Changes to a helical minibinder against an Oscillibacter transcriptional regulator

The target was a helix-turn-helix transcriptional regulator from Oscillibacter, or possibly one domain of it. The site was a largely helical, hydrophobic surface bordered by charged residues. All structures and effects on binding described here were computed, not measured.

Target sequence: MFQDLKKGGNTINNIKRFREERGMSQTAFTELLPCSVRALARYESGECVVPDEMVYQMVRLYSSQFLAVEHLSNVSRLAAALIPIVDNCTLQTAAIRLVNRVLRFAEDHRDRQLMQLIEDGVISDNERPLMDEIMADITEIVRACTEVRIVTKA

Starting binder: SDIDELFAFLSYFLDVLESVFDDVEEYSKEHHDDDVPIFRSVRAMLRIMIRIWRRILRRLRRAARR

Here is the predicted structure of the unmutated complex.
Amino acid sequence: MFQDLKKGGNTINNIKRFREERGMSQTAFTELLPCSVRALARYESGECVVPDEMVYQMVRLYSSQFLAVEHLSNVSRLAAALIPIVDNCTLQTAAIRLVNRVLRFAEDHRDRQLMQLIEDGVISDNERPLMDEIMADITEIVRACTEVRIVTKA
Amino acid sequence: SDIDELFAFLSYFLDVLESVFDDVEEYSKEHHDDDVPIFRSVRAMLRIMIRIWRRILRRLRRAARR
């Protein structure tokens, strides 16, 4: 069974499993997060749905794309339904990869930078390095889009 | 030229964004999953990117004619 998910539509304890696999207490796990130990305990029991923003903070702090993918699968009937159709790691990874790359593009203000570079219709030699960085970022987004297309058409 | 190549690449990227959006939309309708949060997030982000890229291409076209 994929990640030993609990049946019956019950909330999956992906956060608890992730924390325990790393050998961390609830106290240690929340030490650098904006969440109390009581809040974490409620998330792990399934008493409360984990906010997307809290999962995002956990993903950033502990560098775990798997945690993000598992969270989306638990809160998303579409993600859960897609698991039987495609390789779970492939579909969930492709969606999260695309989301993360688009968010990073926005955080870096690449669209604004690109608009400034093309404003006068000429890309000068001193502007070329920044343009190359933007083109590389776009290429990575294209790659993630292609992965999503493959999964959705399979 | 450099500008023609840039326009072609950015146009290609817009085509990719529109195609992925359509594929996700069609998949969701076929599987009756229109309100599933993950595909909602993907569609929302793609819609924003598509709008931004259409504006970028319009500005690039104007700049090229100067």

The binder had 66 residues and two helices; residues numbered above 66 below belong to the target. Each mutant was compared with the parent sequence, the best design up to that point.

The first mutant, S19N/D23Q, changed helix 1 where S19 lay against target R149 and D23 formed salt bridges with R149 and K153. Predicted binding was essentially unchanged. N19 only grazed R149, while Q23 packed against it and hydrogen-bonded to its backbone, perhaps offsetting the lost charge pairs.

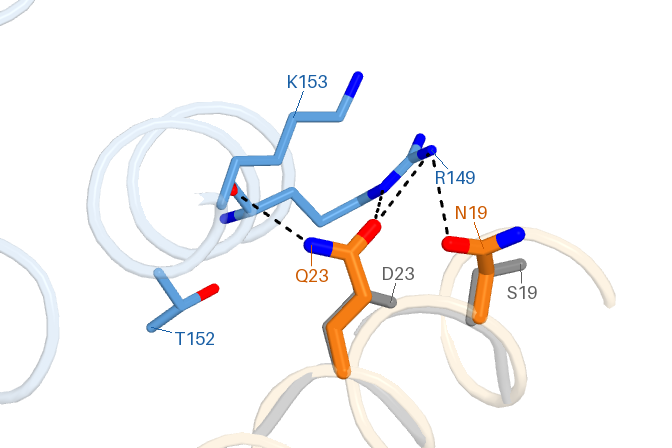
S19N/D23Q near target R149, T152 and K153, with old side chains gray, new ones orange and target residues blue. Only one of the repeated predictions is pictured each time, with dashes for its possible hydrogen bonds; the text follows the consensus of the predictions, so the two can differ.

Y27F/D33G replaced a helix 1 tyrosine touching target T152 and a loop aspartate with no lasting contact. The pair was computed to be neutral. F27 kept T152 and reached L91, and G33 stayed free, suggesting that the tyrosine hydroxyl was dispensable.

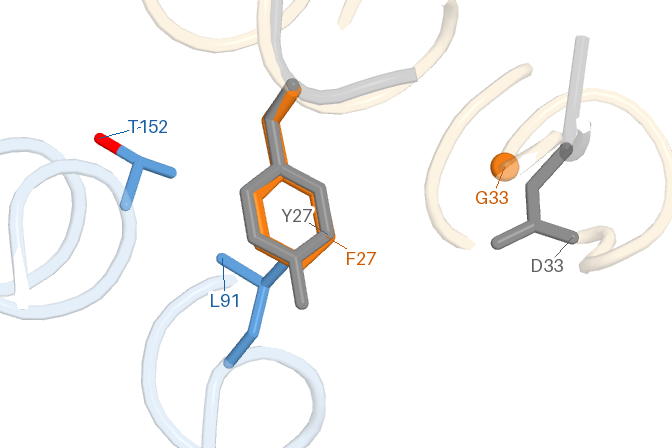
Y27F/D33G with target L91 and T152.

I38T/I52M/L60H altered helix 2 residues resting on target A95, D111 and I118, respectively. This mutant was predicted to bind far worse. M52 and H60 kept their partners, but T38 only brushed Q92 and A95. Polar groups beside hydrophobic target residues may have been costly, although no change was isolated.

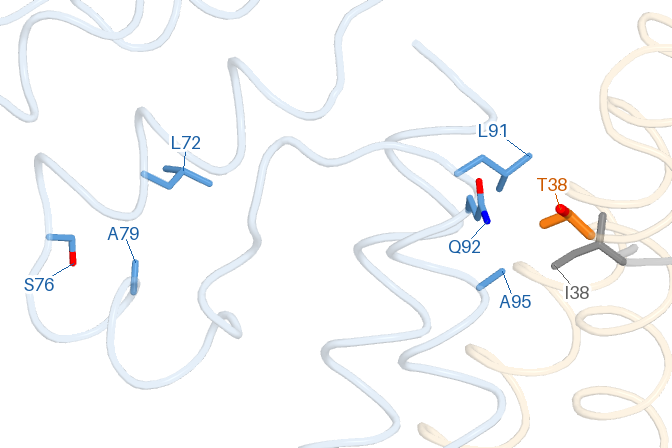
I38T near target L91, Q92 and A95.

In V36R/W53L, both on helix 2, the valine had no steady partner and the tryptophan touched target F105, L114 and I138. The mutant roughly matched the parent sequence in silico. Neither new residue held a contact, but binder M49 reached I141, so repacking may have compensated for the missing ring.

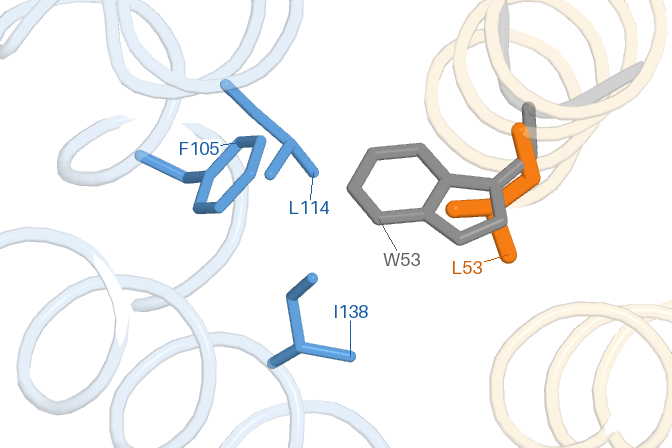
W53L with target F105, L114 and I138.

V36I/A63I changed opposite ends of helix 2, where V36 was unengaged and A63 skimmed target I118, E119 and G121. It was predicted to bind better and became the parent sequence. I36 met L91, and I63 settled against I118 and E119. The larger side chains probably extended the packing at the edges of the site, though either could have supplied the gain.

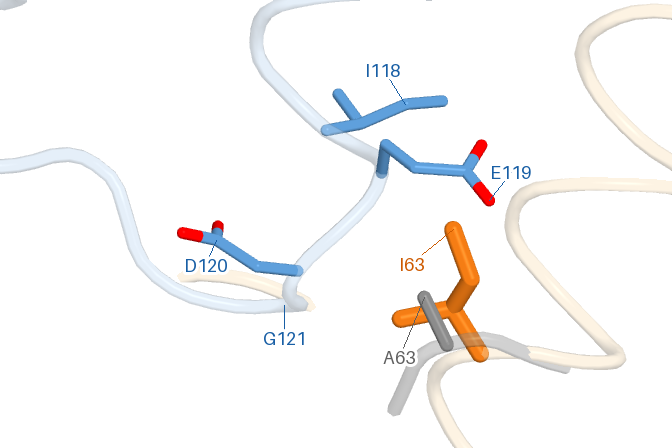
A63I beside target I118, E119, D120 and G121.

Y12F/V16E replaced helix 1 residues that lay on target V142 and C145. It was computed to be strongly unfavorable. E16 formed a salt bridge with R149 but left C145, and F12 scarcely reached V142. In this parent sequence, the new charge pair apparently could not repay the disturbance of a packed hydrophobic patch.

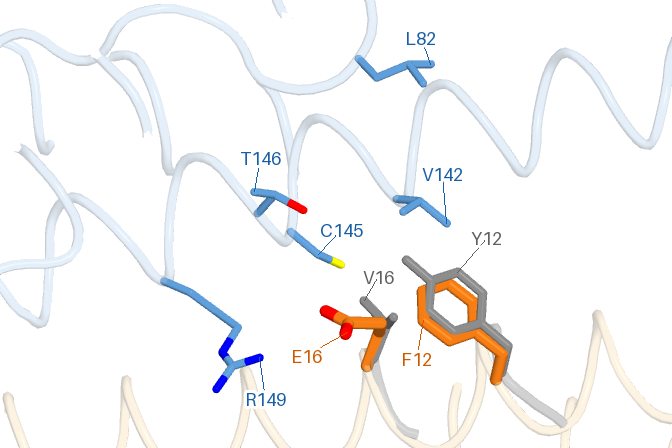
Y12F/V16E near target V142, C145 and R149.

Before D2S/L6I/I38W, D2 grazed target R128, L6 touched M131 and M135, and I38 sat against A95, I96 and V99. The mutant underperformed in silico. S2 had no partner, I6 touched I123 and M135, and W38 lay on L91, Q92 and A95. Binder I36 and F39 lost contacts, hinting that the bulky ring displaced its neighbors.

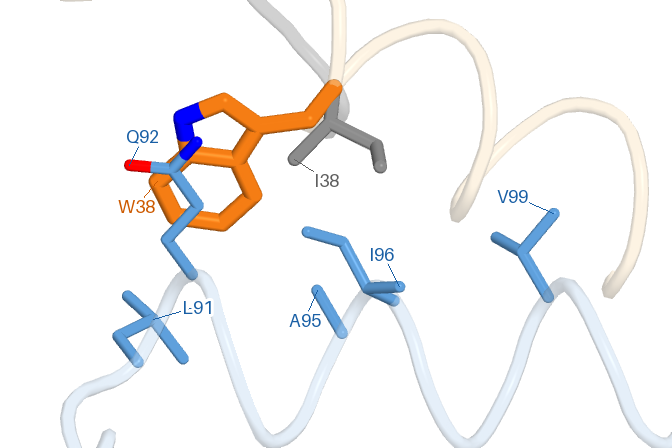
I38W among target L91, Q92, A95, I96 and V99.

V16E/I38S changed the valine on target C145 and the isoleucine on A95, I96 and V99. The result was expected to be a much weaker binder. E16 again paired with R149, while S38 made only glancing contact with Q92 and A95. Losing nonpolar packing on both helices was a plausible cause.

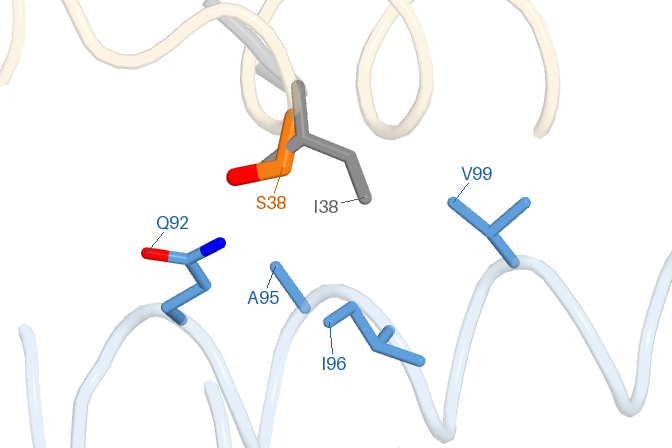
I38S with target Q92, A95, I96 and V99.

I56M/R59I involved helix 2, where I56 touched target D111, L114 and M115, and R59 lay on M115 while pairing with E119. Predicted binding was far worse. M56 kept D111 and M115 but lost L114, and I59 retained only M115. The missing salt bridge, a poorer fit of unbranched methionine, or both could have been responsible.

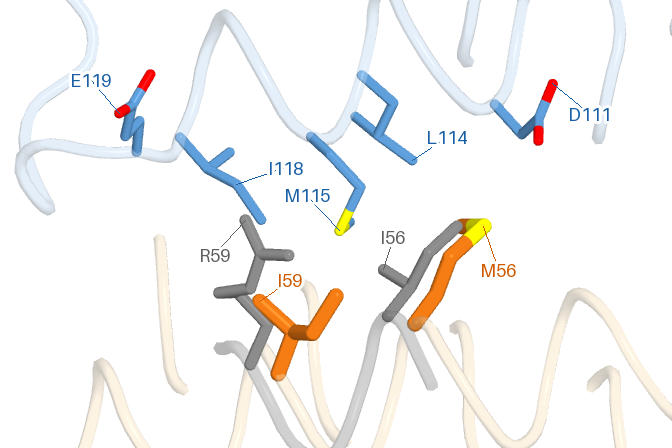
I56M/R59I near target D111, L114, M115 and E119.

W53Y/L60V shrank the residue on target F105, L114 and I138 and the one on I118. No clear difference was computed. Y53 retained only F105 and V60 hardly reached I118, again suggesting that the tryptophan's broad contact brought little net benefit.

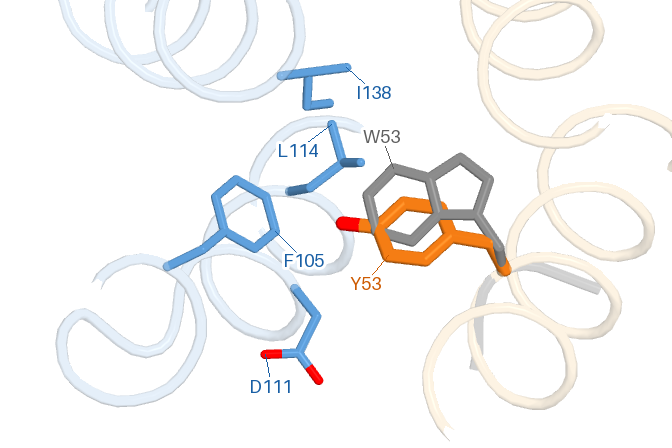
W53Y with target F105, L114 and I138.

I3V/D23E/V42D replaced an isoleucine on target G121, the aspartate bridging R149 and K153, and a helix 2 valine on A95. It underperformed by a wide margin in silico. V3 nearly left G121, E23 kept R149 but lost K153, and D42 lay against V99. A carboxylate is costly to strip of water on such a hydrophobic surface, which made V42D the likeliest, though unproven, cause.

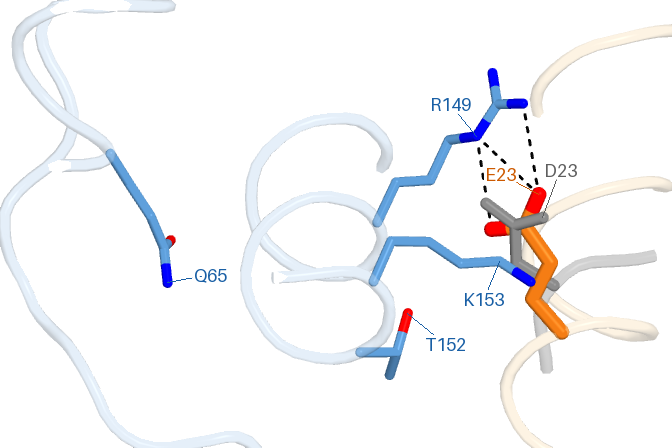
D23E near target R149, T152 and K153.

L17A/I56V shortened a helix 1 leucine that brushed target C145 and the isoleucine on D111, L114 and M115. This mutant was predicted to bind worse. A17 made no steady contact and V56 kept L114 and M115, while binder Y12 and V16 lost their packing. The smaller side chains may have loosened the fit.

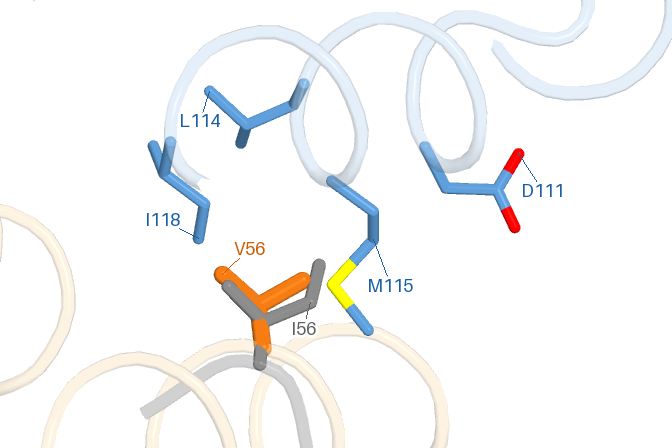
I56V with target D111, L114, M115 and I118.

In F13V/W53V/L60M, the old helix 1 phenylalanine touched target I138, I141 and V142, the tryptophan F105, L114 and I138, and the leucine I118. The mutant outperformed the parent sequence in silico and replaced it. V13 kept I138 and V142, V53 had no steady contact, and M60 stayed on I118. Elsewhere, binder I3 gained I123, M49 gained I141 and S19 hydrogen-bonded to R149, while Y12 and V16 loosened. Removing two large rings may have let the helices settle differently, but the contacts alone did not explain the gain.

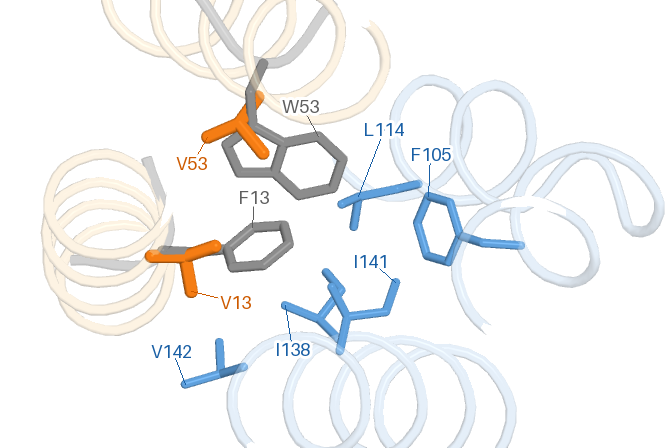
F13V/W53V among target F105, L114, I138, I141 and V142.

Y12F/V16E was then made in the new parent sequence, where Y12 only skimmed target L82 and V142, and V16 lightly touched V142, C145 and R149. This time it was computed to be about neutral. F12 lost contact, E16 lay on V142 and paired with R149, and binder E5 gained a salt bridge with R128. The same changes probably cost less because these positions were no longer closely packed.

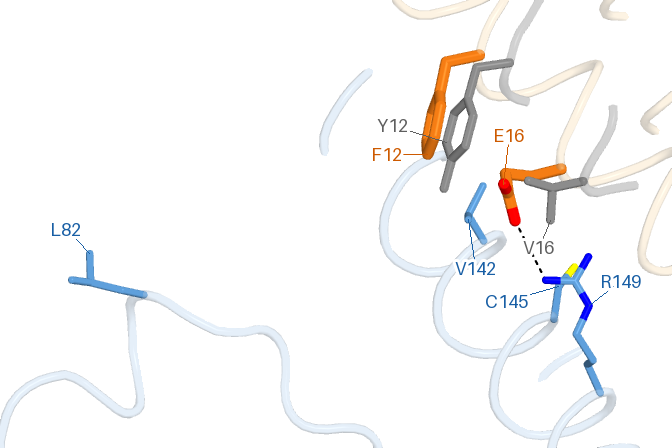
Y12F/V16E with target L82, V142, C145 and R149.

F9T/M49L/I56L changed F9, on target M135 and I138; M49, on V102, F105 and I141; and I56, on L114 and M115. A far weaker binder was predicted. T9 lost I138 and L49 lost V102, whereas L56 kept both partners. Thinner coverage of the hydrophobic center seemed a likely reason, although the altered shape at 56 could also have mattered.

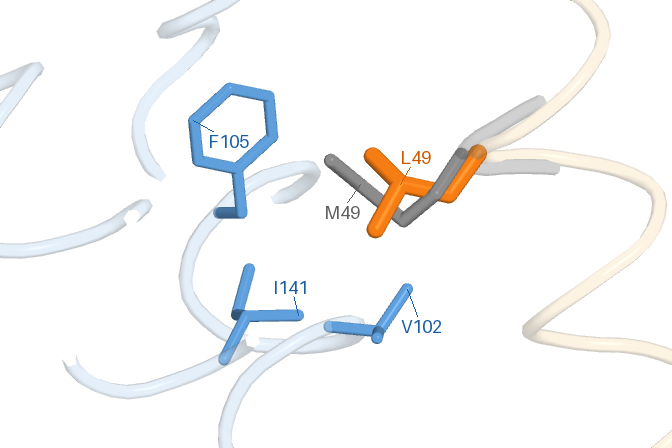
M49L beside target V102, F105 and I141.

I3P/S41W/M49V replaced the isoleucine on target G121 and I123, a helix 2 serine grazing V99, and the methionine spanning V102, F105 and I141. The combination was computed to be unfavorable. P3 only brushed G121, W41 did no more than graze V99, and V49 kept just V102. Valine's short reach may have hurt, as may proline near the start of helix 1, where D2 lost its salt bridge with R128.

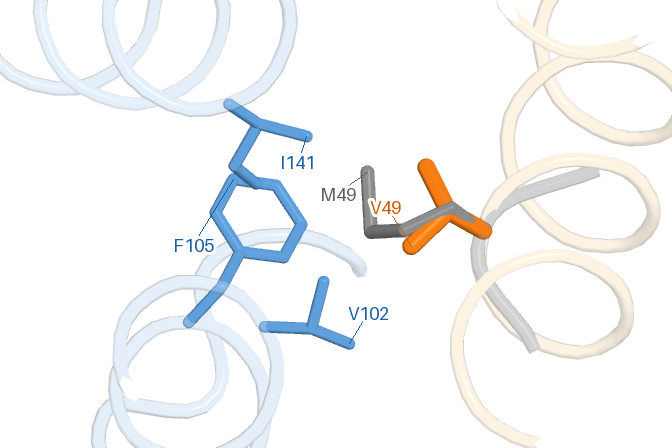
M49V beside target V102, F105 and I141.

The best design carried F13V/V36I/W53V/L60M/A63I. It was predicted to bind better than the starting binder, and its interface was modelled with confidence.

Final binder: SDIDELFAFLSYVLDVLESVFDDVEEYSKEHHDDDIPIFRSVRAMLRIMIRIVRRILRRMRRIARR

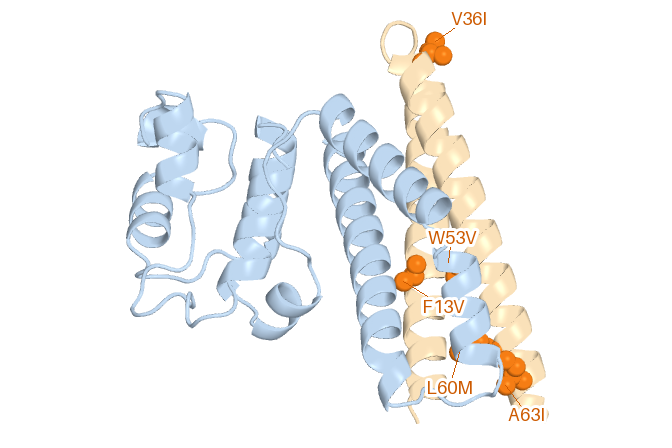
The final complex, with the target pale blue, the binder pale orange and side chains that differ from the start as orange spheres.

Overall, the predictions favored a continuous hydrophobic face across both binder helices, though all changes were tested in groups. At its center were F9 on target M135 and I138, a long, flexible M49 across V102, F105 and I141, and I56 on L114 and M115. Medium aliphatic residues at 38 and 42 suited the surface around A95, while V20 and M45 added packing but were never varied. At the rim, D2 paired with R128 and D23 with R149 and K153, although a neutral amide was tolerated at 23.

The predictions also favored isoleucines at 36 and 63 together, and valines at 13 and 53 alongside methionine at 60. They disfavored mutants with polar or very bulky residues at 38, a charge at 42, or replacements of F9, M49 or I56. Glutamate at 16 was tolerated only where that position was already loosely packed, even though it formed a salt bridge every time.